Side-chain changes in a minibinder against an AraC/XylS-type helix-turn-helix domain

The starting design is a helical minibinder of 94 residues that lays its fifth helix across a largely hydrophobic face of the target, an HTH araC/xylS-type domain-containing protein from Lachnoclostridium sp. An181. All structures and binding effects here come from calculation rather than experiment.

Target: MKIEDIAEKLHITCRYLSKLFLKHMNMTLLAYTNVFRMNQAIKLMADPSLTLTEIAALVGMNDSQHFSKLFKSTIGSCPNDYRRTLTVEHLQL

Starting binder: SEKIIKKIKKYKKKFEKLKKKLLSYSLEEKLENAEETEKIIMEAAKYVKKIDELEAIAKKDKKFKKKIKDLNFDIEKAQIFLIFNLYNLLAFSQ

Co-folded model of the target and the binder:
């Protein structure tokens, strides 16, 4: 998915789209995309049949190493450790 | 002219109808019907573009600038609404 394709479909320039998004959201479109993808990845972790590689692909990232790095920088821990924590917390509740 | 103002009012009504339709769907429902949802977003964007173009023409005349302001159509809010809808749709449909 490219910002250029979205801008073209909406009949605005990429520069205007980026400016408008930053103005109204107080974050860049890239930062929003990364946060959005990581939150959706967390939702998918509840399905035990999905591997982390499959989850990365489902949120639009074909590079699982890049996914893991971004997940750690966005969420605070690597995906495997985070997923294990969710399972332990669920069992304790 | 009054003809331009009439066209802006018409396109505003068409946009609001499509906006209401998009608001009636959850993200999951939009993803299940991604092709249809994208077509609705693109049609809504077409009307926003037509309004923006007509407003630019009409604003050359100070008299019509006030009439356009009274129509109370926020181009930026319409555009960010469509940006959100299209971006979220494409982020998860692929």
């Amino acid at each position: 998915m490219k910002i250029e394709d979205i801008a073209e479909k909406l009949h605005i320039t990429c520069r205007y789209l980026s400016k408008l998004f930053l103005k109204h959201m107080n974050m860049t479109l890239l930062a929003y995309t990364n946060v959005f993808r990581m939150n959706q990845a967390i939702k998918l972790m509840a399905d035990p049949s999905l591997t982390l590689t499959e989850i990365a692909a489902l949120v639009g990232m074909n590079d699982s190493q890049h996914f893991s790095k971004l997940f750690k920088s966005t969420i605070g821990s690597c995906p495997n450790d985070y997923r294990r924590t969710l399972t332990v917390e669920h069992l304790q509740l | 002219s009054e003809k331009i103002i009439k066209k802006i009012k018409k396109y505003k009504k068409k946009f609001e109808k499509l906006k209401k339709k998009l608001l009636s769907y959850s993200l999951e429902e939009k993803l299940e019907n991604a092709e249809e949802t994208e077509k609705i977003i693109m049609e809504a964007a077409k009307y926003v573009k037509k309004i923006d173009e007509l407003e630019a023409i009409a604003k050359k005349d100070k008299k019509f600038k006030k009439k356009i302001k009274d129509l109370n159509f926020d181009i930026e809010k319409a555009q960010i609404f469509l940006i959100f809808n299209l971006y979220n749709l494409l982020a998860f449909s692929q």

Along that helix, binder I80, I83, F84, L86 and Y87 cover target side chains including I6, L10, L17, F21, M25 and Y32. Binder E76 forms a salt bridge with target K23 at one end, and binder A91 and F92 reach target F36 at the other. The third helix lies beside target K9, L10 and H11. Each variant is built on and compared with the reference, the best design so far, and changes are always in the binder.

Y87→W leaves predicted binding about the same. Tryptophan keeps the tyrosine's contacts with target M1, I6, L29, Y32 and T33, including a hydrogen bond to T33, and also reaches F36. There seems to be room for the larger ring but little reward, so Y87 stays.

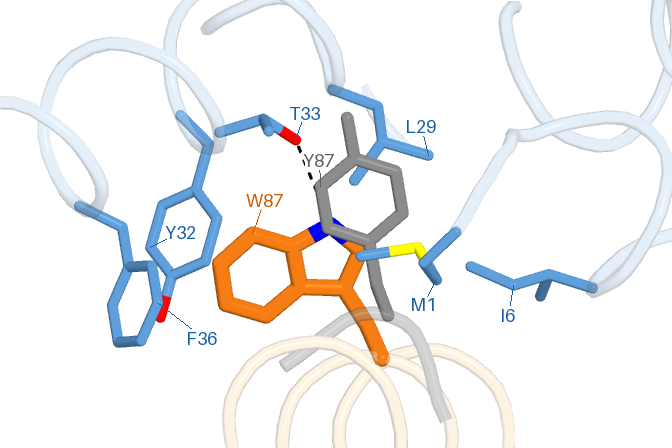
Y87→W beside target M1, I6, L29, Y32, T33 and F36, with the old side chain gray, the new one orange and target residues blue. Only one of the repeated predictions is pictured each time, with dashes for its possible hydrogen bonds; the text goes by what most predictions agree on, which may be fewer bonds.

A45→Y/I83→W/F92→Y is a far poorer predicted binder. The variant cannot be placed reliably on the target, so its contacts are unknown. In the reference, binder A45 and I83 both meet target L10, and large rings there may crowd the interface, though no single change can be blamed.

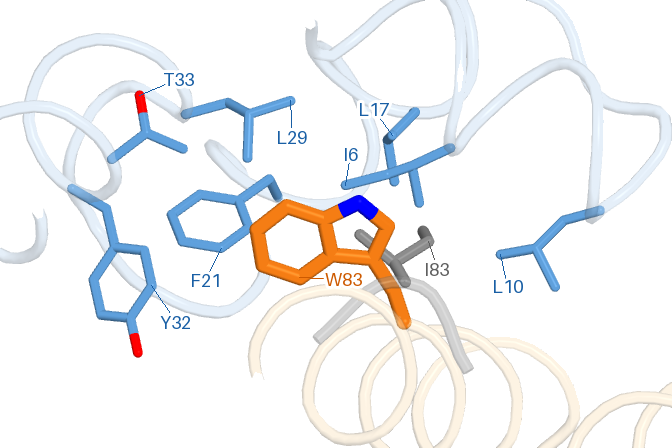
I83→W with target I6, L10, L17, F21 and Y32.

With L27→F, the calculation shows no real preference. The leucine, on the binder's second helix, only grazes target F36, and phenylalanine finds no consistent partner. The position appears peripheral, and the reference stands.

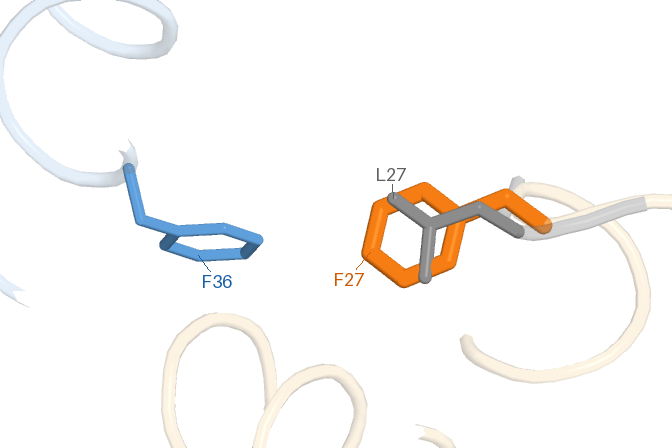
L27→F with target F36.

K49→S/I83→L/F84→N/Y87→L is disfavored by the calculation. Binder S49 hardly reaches target H11, L83 trades target I12 for F21, and N84 gives up target M25 and Y32. Binder L87 meets only target F21 and Y32, and the hydrogen bonds to T33 and Y32 disappear. Thinner coverage of the hydrophobic face is a plausible cause.

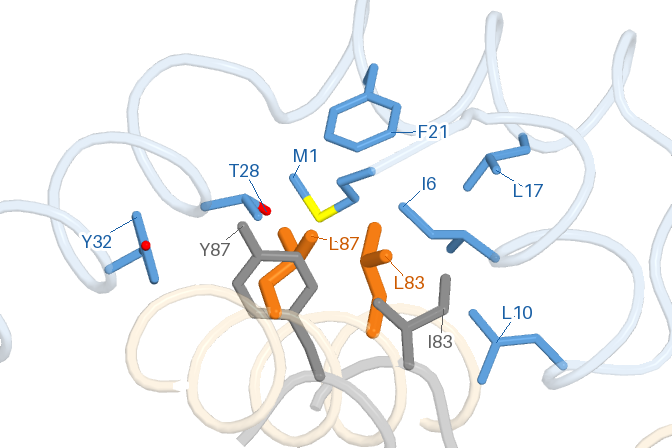
Y87→L and I83→L with target I6, L10, L17, F21 and Y32.

F84→Y makes no appreciable difference to predicted binding. Tyrosine stays against target M25 but loses Y32, and its hydroxyl gains no hydrogen bond to the target. The phenylalanine is retained.

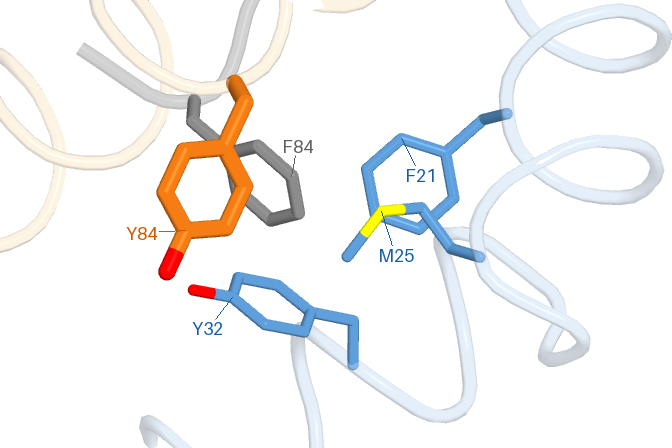
F84→Y with target F21, M25 and Y32.

I80→F gives a better predicted binder. Isoleucine touches target F21 and H24, while the broader ring also spans L20 and M25, probably filling this mostly nonpolar patch more completely. Neighbors adjust too: binder I83 gains target L20, while binder E76 loses its hydrogen bond to target H24. This variant becomes the reference.

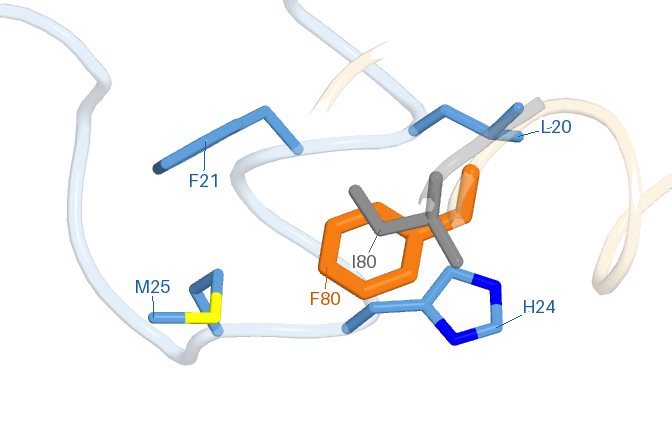
I80→F with target L20, F21, H24 and M25.

E76→F/K77→H/F80→H/A91→F is strongly disfavored by the calculation, which finds no dependable bound arrangement. The changes remove the acid that pairs with target K23 and put a smaller, more polar ring against target F21 and M25. The latter is a reasonable suspect, but the effects cannot be separated.

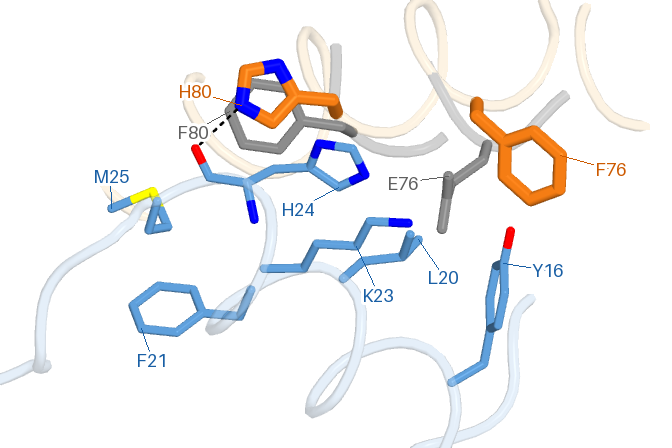
E76→F and F80→H with target Y16, L20, F21, K23, H24 and M25.

F80→L/I83→V/F84→L/L90→P is a poorer predicted binder. Binder L80 and V83 both fall short of target L20, V83 also loses target I12, and L84 exchanges target Y32 for F21. Binder P90 gives up the leucine's contacts with target M1 and K9, and proline may also distort the helix there. Together the smaller side chains probably leave the interface underfilled.

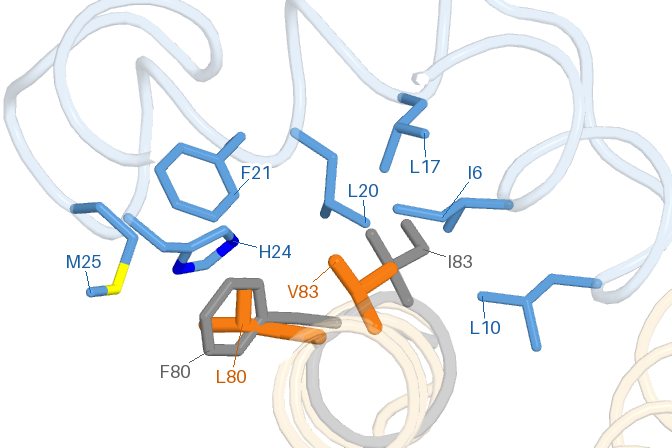
I83→V and F80→L with target L10, L17, L20, F21, H24 and M25.

For L27→F/F80→Q/L90→R, predicted binding is far poorer, and no trustworthy complex emerges. L27→F was neutral alone in the starting design, which points toward the other changes. Glutamine puts a polar group where the ring covered target F21 and M25, and arginine brings positive charge near target K9.

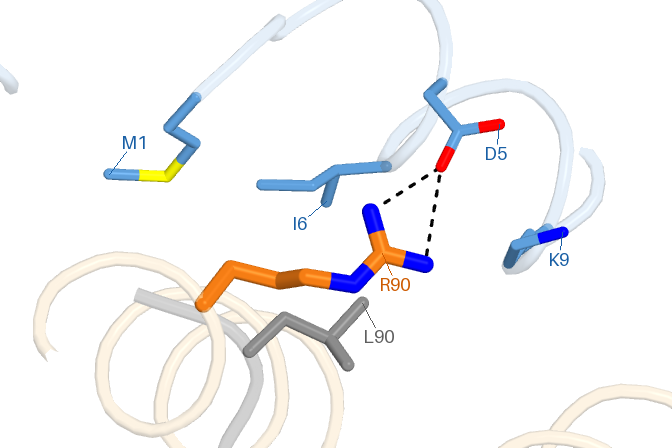
L90→R with target M1, D5, I6 and K9.

E16→L is neither favored nor disfavored. Neither side chain at this site on the binder's first helix engages the target, and the change is not kept.

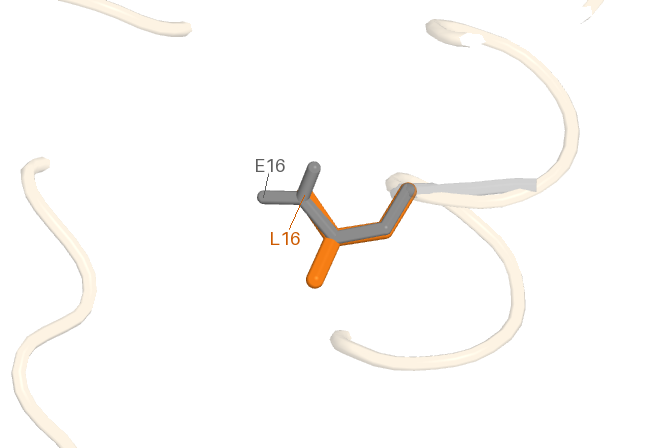
E16→L, with no target residue close enough to be drawn.

F92→Y comes out level with the reference in the calculation. Phenylalanine lies against target Y32, T33 and F36, whereas tyrosine keeps only F36. Nearby, binder A91 picks up target F36 and binder Y87 regains target M1, which may compensate. The reference is unchanged.

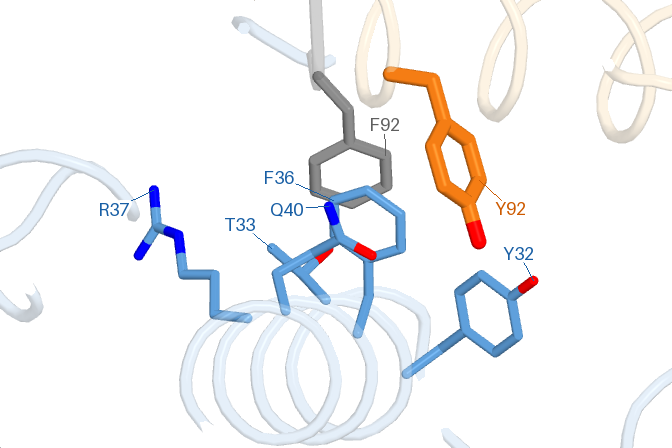
F92→Y with target Y32, T33, F36, R37 and Q40.

K49→Y is about as good a predicted binder as the reference. Lysine and tyrosine both rest against target H11, in a loop, and the ring finds nothing further. Binder K49 stays.

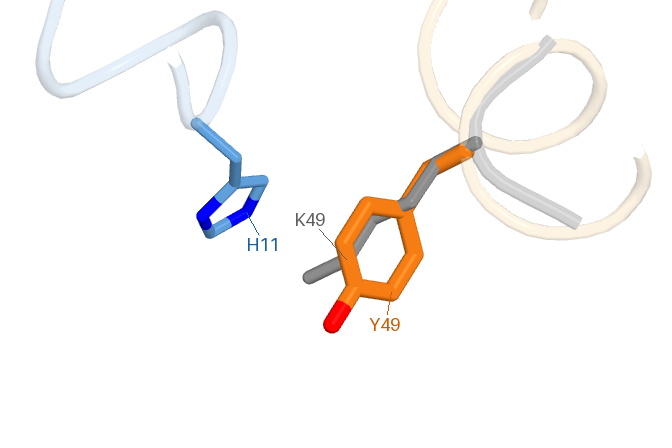
K49→Y with target H11.

The calculation disfavors M42→E/E76→Y/N88→Y/F92→Y. Binder E42 gains a salt bridge to target K9, while Y76 gives up the one to target K23 and lies against Y16 and L20. Binder Y88 keeps the hydrogen bond to target Y32 and adds F36, but binder F84 and Y92 both lose target Y32. With gains and losses so mixed, the contacts offer no clear explanation.

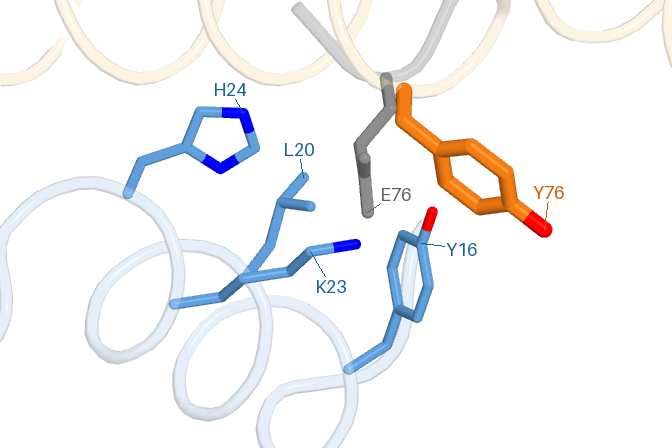
E76→Y with target Y16, L20, K23 and H24.

F64→K/E76→P/L90→F/A91→L is favored by the calculation. Binder F90 meets target M1 and I6, where leucine met M1 and K9, and binder L91 extends to target Y32 and F36, where alanine touched only M1. Position 64 is off the interface before and after. Binder P76 only brushes the target, so the salt bridge to target K23 appears dispensable here; proline is also generally easier to accommodate near the start of a helix. Added hydrophobic bulk at 90 and 91 is a likely source of the gain, though neither change is isolated. All four are carried forward.

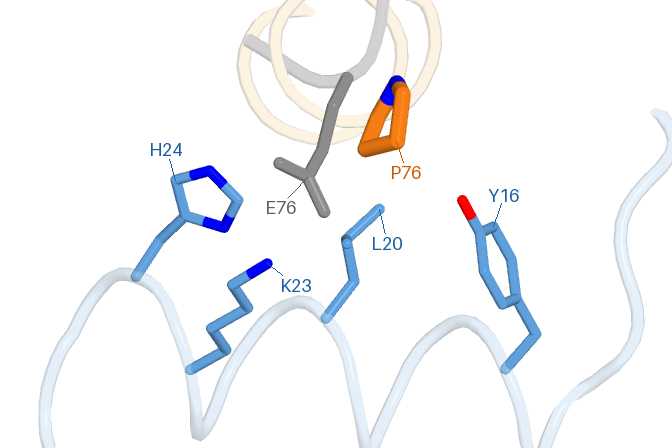
E76→P with target Y16, L20, K23 and H24.

Y47→H/Y87→V/F92→N is a better predicted binder. Valine keeps target L29 and Y32 but gives up I6 and the hydrogen bond to T33. Binder N92 still meets target F36, and position 47 has no lasting contact either way. Meanwhile binder F90 gains target K9 and binder L91 gains target M1. Perhaps smaller neighbors let these two settle more closely, which would make the best size at 87 depend on its surroundings. This variant is the new reference.

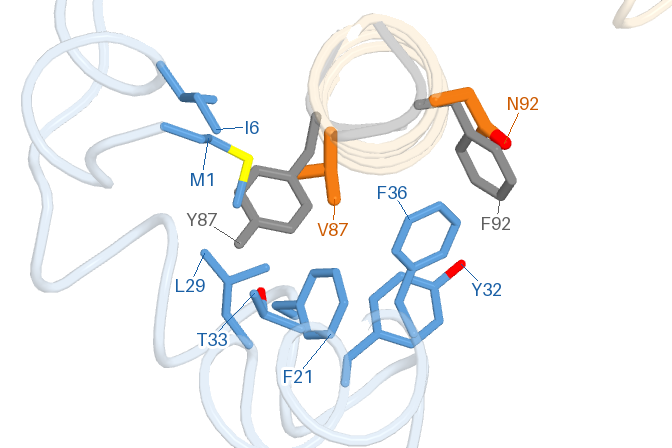
Y87→V and F92→N with target M1, I6, L29, Y32, T33 and F36.

L91→Y yields a poorer predicted binder. Tyrosine adds a hydrogen bond to the backbone of target M1 and keeps T33 and F36, but loses the leucine's contact with target Y32. A bond to a probably mobile chain end may not repay the lost nonpolar fit, and L91 remains.

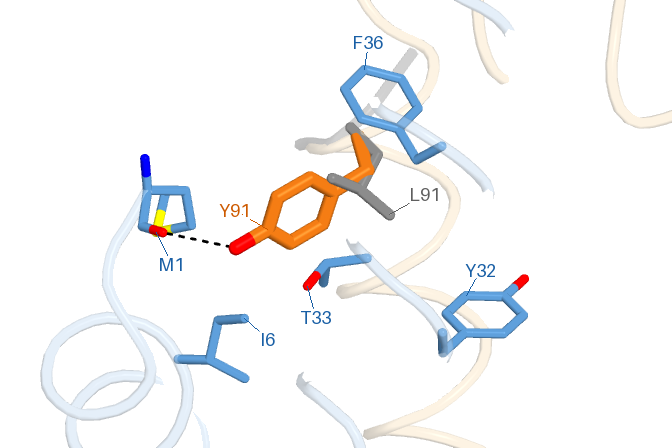
L91→Y with target M1, I6, Y32, T33 and F36.

F80→L/I83→V/F90→V/L91→Y is heavily disfavored by the calculation. Binder L80 loses target L20 and M25, V83 loses target I12 and L20 while gaining F21, and V90 keeps only target M1. Binder Y91 again misses target Y32, despite hydrogen bonds to target M1 and Q40. The drop exceeds that of L91→Y alone, suggesting that the smaller side chains add a cost of their own.

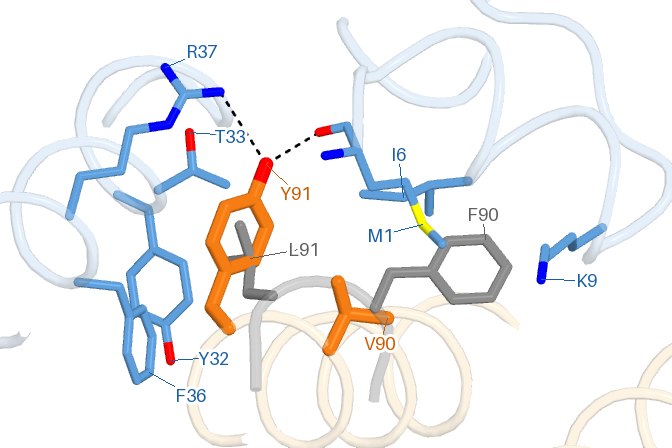
L91→Y and F90→V with target M1, I6, K9, Y32, T33 and F36.

F80→K makes a far poorer predicted binder. Lysine retains only target H24, abandoning L20, F21 and M25. A flexible, charged side chain seems ill suited to this nonpolar patch, consistent with the declines in every variant that replaces F80.

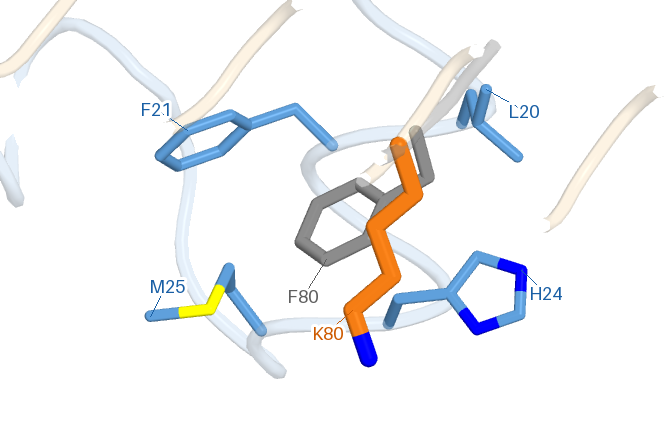
F80→K with target L20, F21, H24 and M25.

The best design overall therefore carries Y47→H/F64→K/E76→P/I80→F/Y87→V/L90→F/A91→L/F92→N. It is a far better predicted binder than the start, with a confidently modelled interface.

Final binder: SEKIIKKIKKYKKKFEKLKKKLLSYSLEEKLENAEETEKIIMEAAKHVKKIDELEAIAKKDKKKKKKIKDLNFDIPKAQFFLIFNLVNLFLNSQ

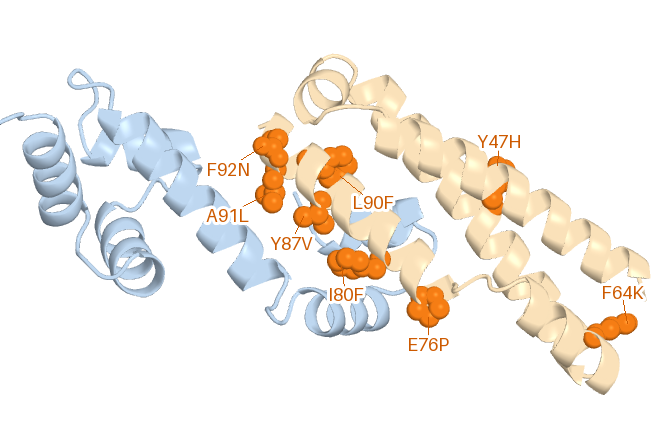
The whole final complex, with the target pale blue, the binder pale orange and side chains that differ from the start as orange spheres.

For this target, the predictions favor a continuous hydrophobic stripe along the binder's fifth helix. The clearest preferences are phenylalanine at binder 80, over target L20, F21, H24 and M25, and leucine rather than tyrosine at binder 91, against target M1, Y32, T33 and F36. Supported only by combined changes are isoleucine at 83, against target L10, I12, L17 and L20, an aromatic ring at 84, over target M25, and phenylalanine at 90, beside target M1, I6 and K9. With F90 and L91 present, the binder can use a compact valine at 87 and asparagine at 92. Binder L86, the hydrogen bonds from binder Q79 and N88 to target Y16 and Y32, and the salt bridge from binder E38 to target K9 are all present in the final model, though their individual worth is untested.

The calculations argue against charge at binder 80 and, less directly, against other polar residues there, shrinking several central side chains at once, or placing large rings at 45 and 83 together. They show little benefit from aromatic rings at peripheral sites such as 27 and 49, or from new hydrogen bonds that come at the expense of hydrophobic fit.